Side-chain changes in a minibinder against a Thermoactinomyces DUF4303 protein

The target was a DUF4303 domain-containing protein from Thermoactinomyces, or possibly one domain of it: MDKKTQSLVRESINEKKEEVIRQFHFLLNYPFHPEATFILLEVRGDTGSFGISVTQMNGWGKQLNKNAYGKYDSDLVGFVFDVYANLEQDYNEIINDLELVDEIDDYAKEYFVPFIQECFNQAGGKNAKIPFYLYYPNSGDAYDLVKEKWLDEDEYL

The starting design was a 70-residue minibinder: MNEKELRILILKVLPVARKNGFFEPVARIIWGLQPIYGDDASRIRAMLDLILANPEAPEEVKELIRREYG

Computed backbone of the complex, before any changes:
Amino acid sequence: MDKKTQSLVRESINEKKEEVIRQFHFLLNYPFHPEATFILLEVRGDTGSFGISVTQMNGWGKQLNKNAYGKYDSDLVGFVFDVYANLEQDYNEIINDLELVDEIDDYAKEYFVPFIQECFNQAGGKNAKIPFYLYYPNSGDAYDLVKEKWLDEDEYL
Amino acid sequence: MNEKELRILILKVLPVARKNGFFEPVARIIWGLQPIYGDDASRIRAMLDLILANPEAPEEVKELIRREYG
């Protein structure tokens, strides 16, 4: 995949920067369940259509669905990305080359780490009271946005 | 349709959804179904069915799906 396509993918994701920062401001002030030990930001989707879901966790084995007030956490709506937003001119060529589609998906997933980290920091994420993990379910890798590092094997226990 | 044809159909749906202000609902369907289905073809079929059943989905999106899907 050439450098022009990589740049356009980054531009498509970067268009969401202000929205993502606003959502992190909301999350950093959210009344999470008192038993929540970390917030899971799970990367989902494919085919240029990605999202990051937000889940309250009590350890890696237990999802929580109510906030500190006993209300369902349905207002944790997450983030939505349109990776092809700036690729419209080449779109018909891209969709007929599924290998290129997969390369774009892989590149976007790699870029989410530095992008989300920057948005998190700009929203004041270093002051978070519990960890926020950016999680890739296919690989099982989690990135700690407060510590700015991948989790070690023993941190999944 | 086979998995390749279904993937191409979804790729055709996305720009029509974007033009009609319906991209985010389609994207949320795609990622919401991902953990439920074990293969891409079954997941894409379920997603197309959900779009067709959605009364808020733009008719232009539904007509594209009907024309290509069956």
């Amino acid at each position: 995949m050439d450098k022009k396509t990589q740049s356009l993918v980054r531009e498509s994701i970067n268009e969401k920067k202000e929205e993502v920062i606003r959502q992190f401001h909301f999350l950093l002030n959210y009344p999470f369940h008192p038993e929540a030990t970390f917030i899971l930001l799970e990367v989902r989707g494919d085919t240029g259509s990605f999202g990051i879901s937000v889940t309250q966790m009590n350890g890696w084995g237990k999802q929580l669905n109510k906030n500190a007030y006993g209300k369902y956490d349905s207002d944790l709506v997450g983030f939505v990305f349109d990776v092809y937003a700036n690729l419209e001119q080449d779109y018909n060529e891209i969709i007929n080359d599924l290998e290129l589609v997969d390369e774009i998906d892989d590149y976007a997933k790699e870029y989410f780490v530095p992008f989300i980290q920057e948005c998190f920091n700009q929203a004041g994420g270093k002051n978070a009271k519990i960890p926020f993990y950016l999680y890739y379910p296919n690989s099982g890798d989690a990135y700690d946005l407060v510590k700015e590092k991948w989790l070690d094997e023993d941190e999944y226990l | 349709m086979n998995e390749k044809e279904l993937r191409i159909l979804i790729l055709k749906v996305l720009p029509v959804a974007r033009k009609n202000g319906f991209f985010e609902p389609v994207a949320r369907i795609i990622w919401g179904l991902q953990p439920i289905y074990g293969d891409d073809a079954s997941r894409i079929r379920a997603m197309l069915d959900l779009i067709l059943a959605n009364p808020e989905a733009p008719e232009e999106v539904k007509e594209l799906i009907r024309r290509e899907y069956g």

The site centred on a target loop, Gly45 to Gly48, flanked by the strand residues Arg44 and Ser49. Binder helix 1 lay against target Tyr91, Ile95, Leu98 and Val101, helix 2 covered the strands bearing Arg44 and Val80 to Asp82, and helix 3 faced Asp46 in the loop. All structures and effects on binding were computed with a model, and none was measured.

Round 1 introduced D40R in helix 3, where binder Asp40 sat near the similarly charged target Asp46. The variant's predicted affinity came out ahead of the starting design's, making it the running best. Arg40 formed a salt bridge with Asp46, and binder Arg7 gained bonds to target Thr47 and Asp105. Relief of charge repulsion was a likely cause.

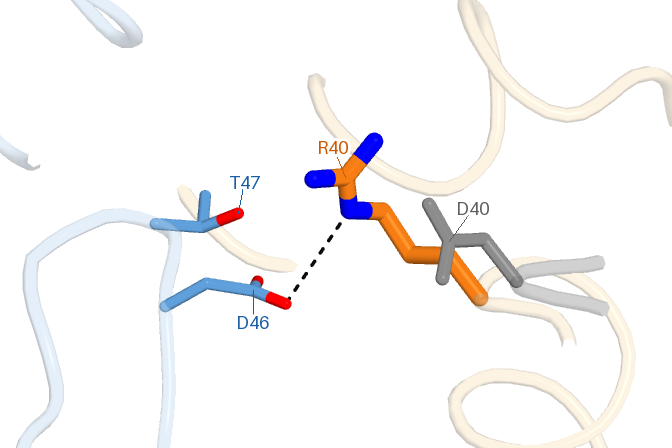
D40R beside target Asp46 and Thr47, with the old side chain gray, the new one orange and target residues blue. In every panel, a dashed line is a polar contact in that particular model; the discussion ignores those that don't recur across predictions.

Round 2 combined R7F/I10Q/R28V. Binder Arg7 had bonded to target Thr47, Asp102 and Asp105, Ile10 had grazed Thr47, and Arg28 had contacted Val80 and the Val77 backbone. Predicted binding suffered greatly, and the changes were dropped. The model could not place this binder reliably, leaving its contacts unknown. Losing the arginines' polar bonds was a plausible cause, though no change was isolated.

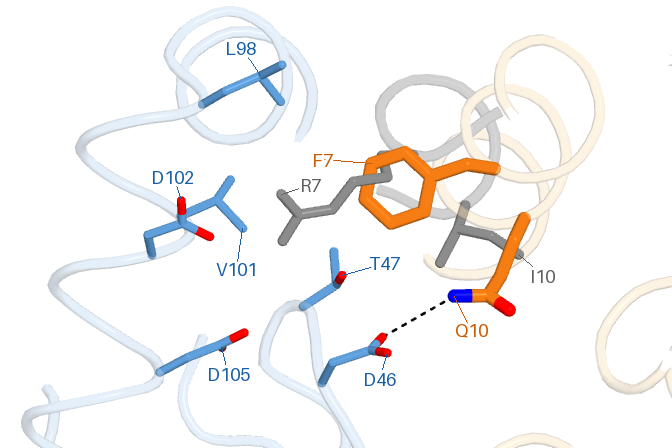
R7F and I10Q near target Thr47, Leu98, Asp102 and Asp105.

Round 3 tested I30Y in helix 2, where the isoleucine had only brushed target Ser49. The binder was predicted to outperform the running best and replaced it. Tyr30 lay against target Asp46 and hydrogen-bonded to it. Its longer reach and hydroxyl probably suited this polar loop, outweighing contacts lost elsewhere.

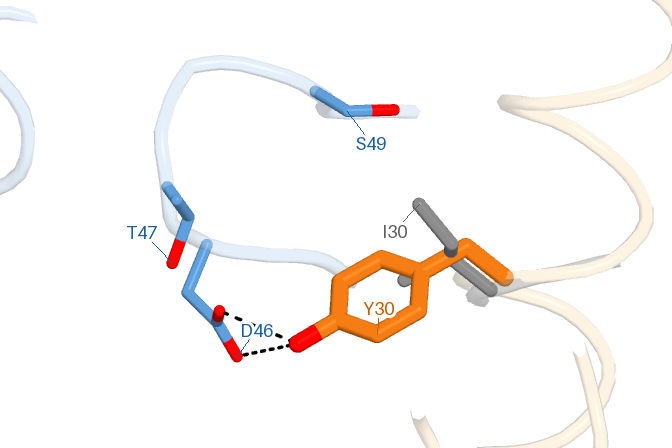
I30Y with target Asp46, Thr47 and Ser49.

Round 4 brought together I10K/W31E/Q34F. Binder Ile10 had scarcely reached target Thr47, Trp31 had covered Arg44, Gly51 and Ser53, and Gln34 had touched Arg44 and bonded to the Gly45 backbone. Computed affinity came out ahead of the running best, and all three changes were kept. Lys10 hydrogen-bonded to target Ser49 and the backbone of Asp46 and Thr47, Glu31 formed a salt bridge with Arg44, and Phe34 rested on Arg44 and Gly45. An amine among loop oxygens, or an acid and a ring beside arginine, could each have helped, but their contributions were not separated.

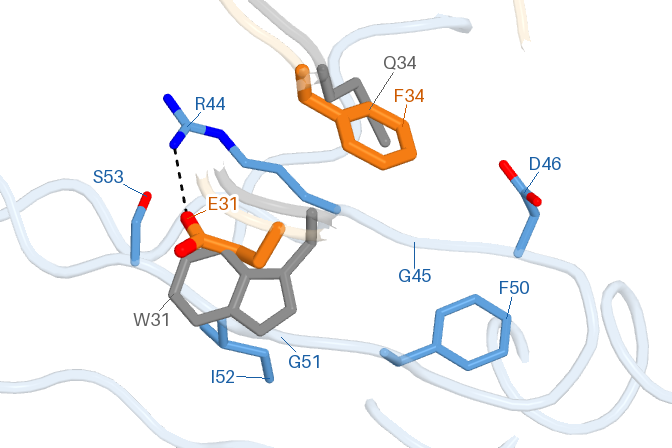
W31E and Q34F with target Arg44, Gly45, Gly51 and Ser53.

Round 5 made P35D in helix 2, replacing a proline that leaned on target Arg44. Modelled binding was essentially unaffected, so proline stayed. Asp35 formed a salt bridge with Arg44, which perhaps added little because binder Glu31 already paired with that charge.

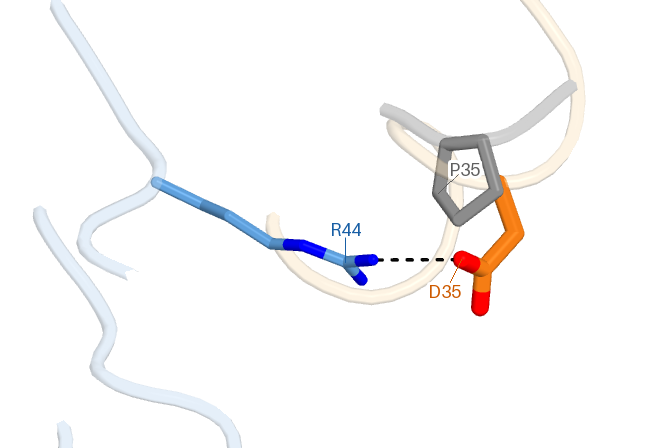
P35D beside target Arg44.

Round 6 applied P15D to a helix 1 proline resting against target Tyr91. The binder was predicted to perform like the running best and was not adopted. Asp15 also lay against Tyr91, suggesting that this contact did not require a nonpolar side chain.

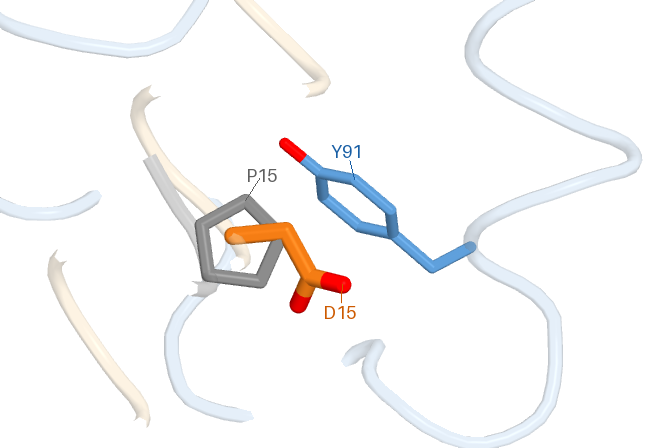
P15D beside target Tyr91.

Round 7 tested R40K, replacing the arginine paired with target Asp46. Set against the running best, the expected affinity came out even, and arginine was retained. Lys40 touched Asp46 without a salt bridge, implying that the bridge itself contributed little.

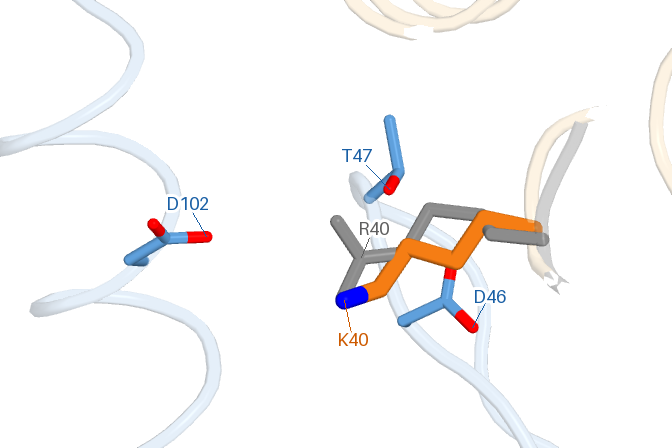
R40K with target Asp46, Thr47 and Asp102.

Round 8 replaced the same partner of target Asp46 through R40T. Predicted binding was about the same, and the running best stood. Thr40 hydrogen-bonded to Asp46, while binder Arg43 lost its salt bridge to that residue. The gain in round 1 therefore probably owed more to removing an acid than to adding a base.

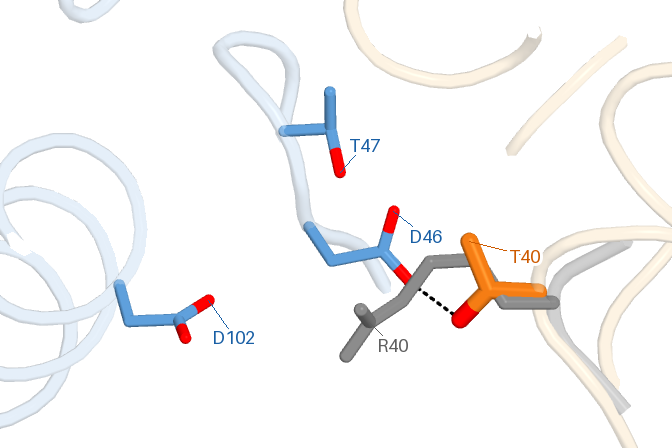
R40T with target Asp46, Thr47 and Asp102.

Round 9 introduced L14Q in helix 1, where leucine had covered target Gly48 and Ser49. In the model, the binder performed like the running best, and leucine stayed. Gln14 hydrogen-bonded to Ser49 and the target's Thr47 backbone, apparently an even trade of packing for polar contact.

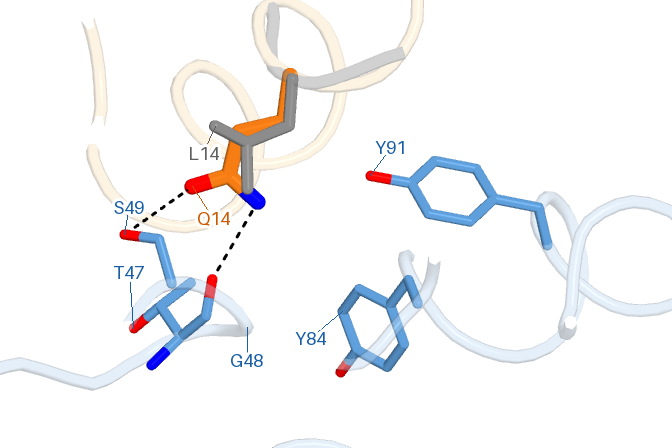
L14Q with target Thr47, Gly48 and Ser49.

Round 10 made E31H, replacing the glutamate that paired with target Arg44 and touched Gly51. Predicted affinity came out level with the running best, which was kept. His31 spread across target Arg44, Ser49, Phe50 and Gly51 and hydrogen-bonded to Ser49, which may have offset the lost salt bridge.

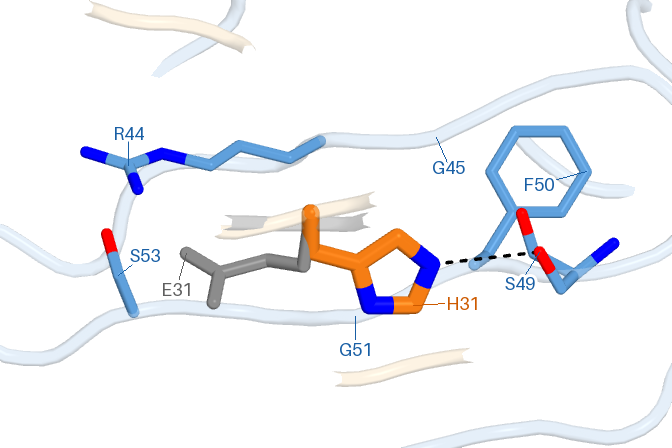
E31H with target Arg44, Ser49, Phe50 and Gly51.

Round 11 tested K10R at the helix 1 lysine bonded to target Ser49 and the backbone of Asp46 and Thr47. Computed binding suffered, so lysine remained. Arg10 kept the Asp46 backbone bond and added a salt bridge, but gave up Thr47 and Ser49, while binder Arg7 lost its hold on Thr47 and Asp105. The broad guanidinium group probably fitted the loop less well than a compact amine of the same charge.

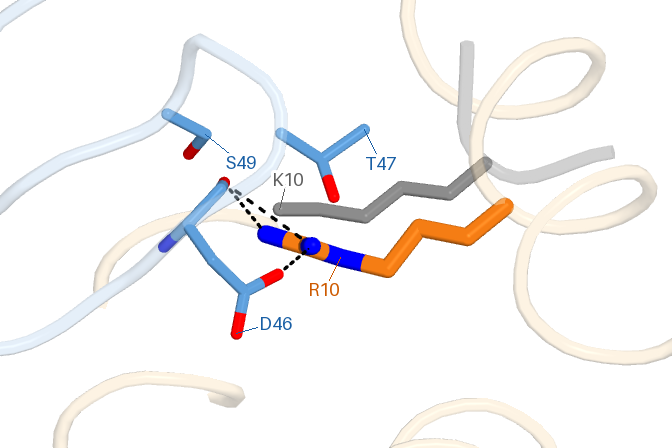
K10R with target Asp46, Thr47 and Ser49.

Round 12 placed I36K at a helix 2 position with no persistent target contact. The binder was expected to perform like the running best and was not carried forward. Lys36 likewise found no partner, which presumably explained the indifference.

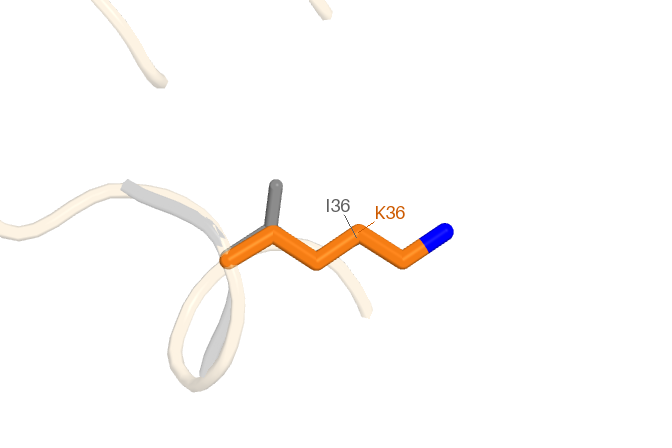
I36K, with no target residue near enough to be drawn.

Round 13 combined L14I/P15E/R40P. Binder Leu14 had touched target Gly48 and Ser49, Pro15 had met Tyr91, and Arg40 had paired with Asp46. Modelled affinity came out even, leaving the running best in place. Glu15 still lay on Tyr91, whereas Ile14 and Pro40 made only glancing contacts. This agreed with the tolerance each position had shown alone.

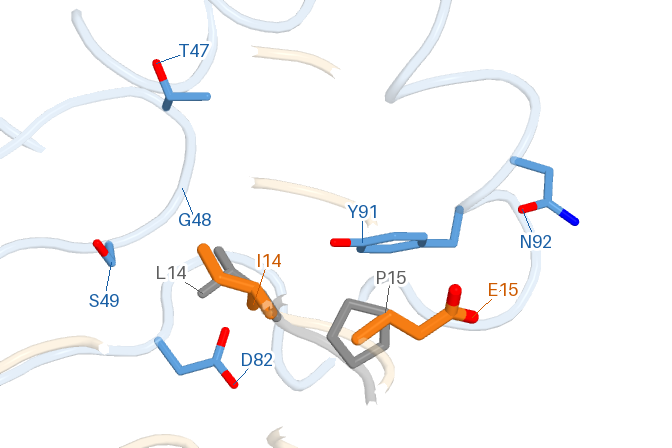
L14I and P15E near target Gly48, Ser49 and Tyr91.

Round 14 introduced R43Y in helix 3, where the arginine formed a salt bridge with target Asp46. Predicted binding suffered severely, and the change was discarded. Tyr43 made no lasting target contact, and the binder shifted, separating its Lys4 from target Leu98 and breaking the bridge between its Arg7 and Asp102. Because the Arg43 bridge had disappeared harmlessly in round 8, its loss alone did not explain the result. The ring may have been hard to accommodate in the original arrangement.

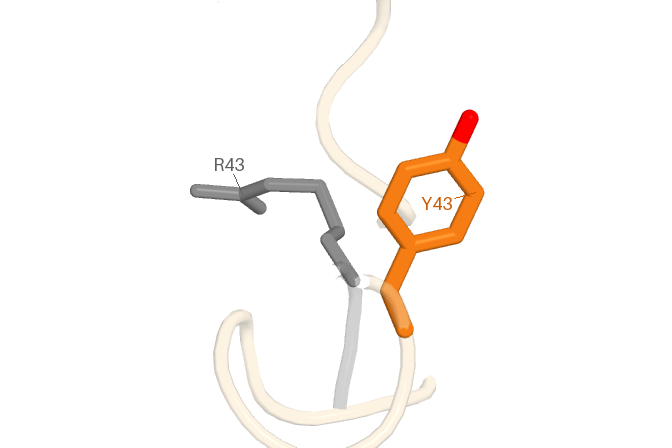
R43Y, with the old binder laid onto the new pose and no target residue near enough to be drawn.

Round 15 tested R18S/Y30L/E31Y. Binder Arg18 had paired with target Asp82, Tyr30 had bonded to Asp46, and Glu31 had paired with Arg44. The binder was predicted to underperform the running best by a wide margin and was set aside. Ser18 hydrogen-bonded to Asp82, Leu30 only skimmed target Ser49, and Tyr31 covered Arg44, Gly45 and Ser49 to Gly51. The binder also moved, loosening helix 1 contacts. Lost charge pairs and the missing Tyr30 bond may have contributed, but no single change could be blamed.

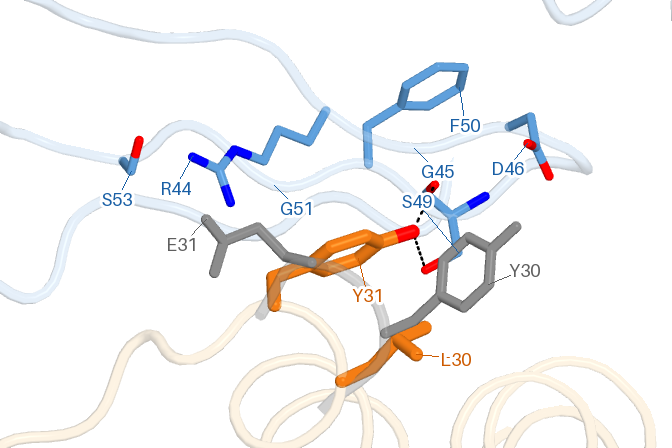
E31Y and Y30L with target Arg44, Asp46, Ser49 and Gly51.

Round 16 made R18K at the helix 1 partner of target Asp82. Computed affinity came out even with the running best, and arginine stayed. Lys18 preserved the salt bridge, suggesting that either base could serve.

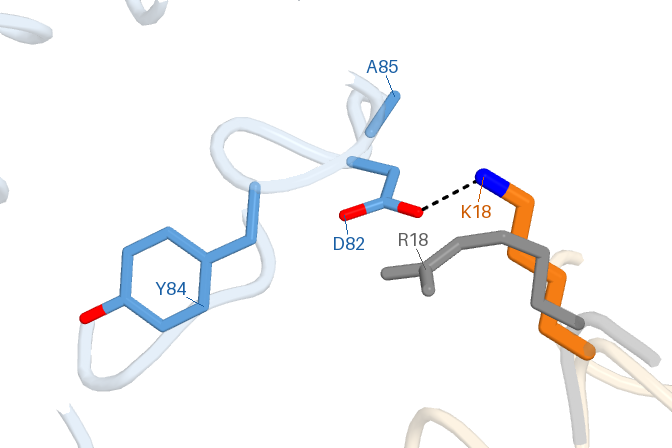
R18K with target Asp82, Tyr84 and Ala85.

Round 17 combined I8V/L11F/F23Y. Binder Ile8 had lightly touched target Ile95, Asn96 and Leu98, Leu11 had nestled among Thr47, Tyr84, Ile95 and Val101, and Phe23 had lain on Ser49, Phe81 and Asp82. Modelled binding suffered heavily, and the changes were rejected. The binder was displaced, and none of the new residues kept a stable target contact. Extra bulk at position 11 or a buried hydroxyl at 23 may have spoiled the fit, though neither was tested alone.

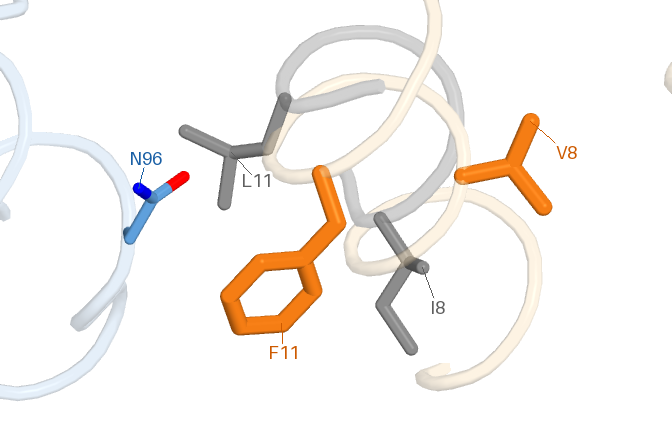
L11F and I8V near target Asn96, with the old binder laid onto the new pose.

The best design overall was that of round 4, carrying I10K/I30Y/W31E/Q34F/D40R and predicted to bind far better than the start: MNEKELRILKLKVLPVARKNGFFEPVARIYEGLFPIYGDRASRIRAMLDLILANPEAPEEVKELIRREYG

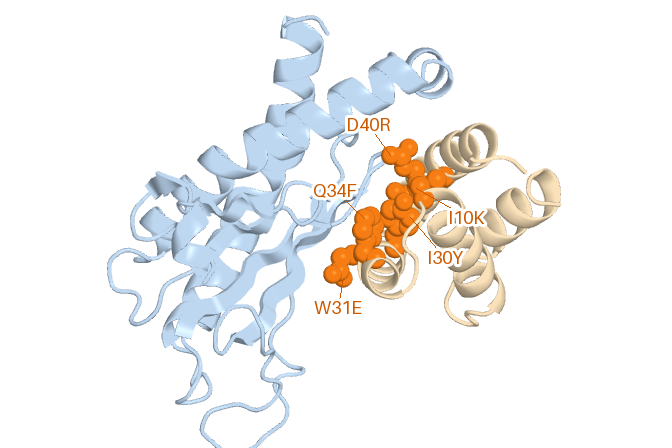
The final complex, with the target pale blue, the binder pale orange and side chains differing from the start as orange spheres.

The predictions favored a binder that surrounded the target's Asp46 loop with hydrogen-bond donors, including lysine rather than arginine at binder position 10 and tyrosine at 30. They also preferred arginine to tyrosine at 43 and a non-acidic residue at 40. Target Arg44 was well served by glutamate or histidine at 31, alongside binder Phe34. Binder Leu11 and Phe23 appeared to supply the hydrophobic fit, while Arg7 met target Asp102 and Asp105, Arg28 lay on Val80, and either base at 18 met Asp82, although evidence for their importance came from contacts and combined changes. Binder positions 14, 15, 35 and 36 accepted polar or charged replacements without predicted benefit. The features to avoid, by these predictions, were an acid facing Asp46 and, more tentatively, aromatic replacements at 7, 11 or 43 and any change that pulled Arg7 from its acidic partners.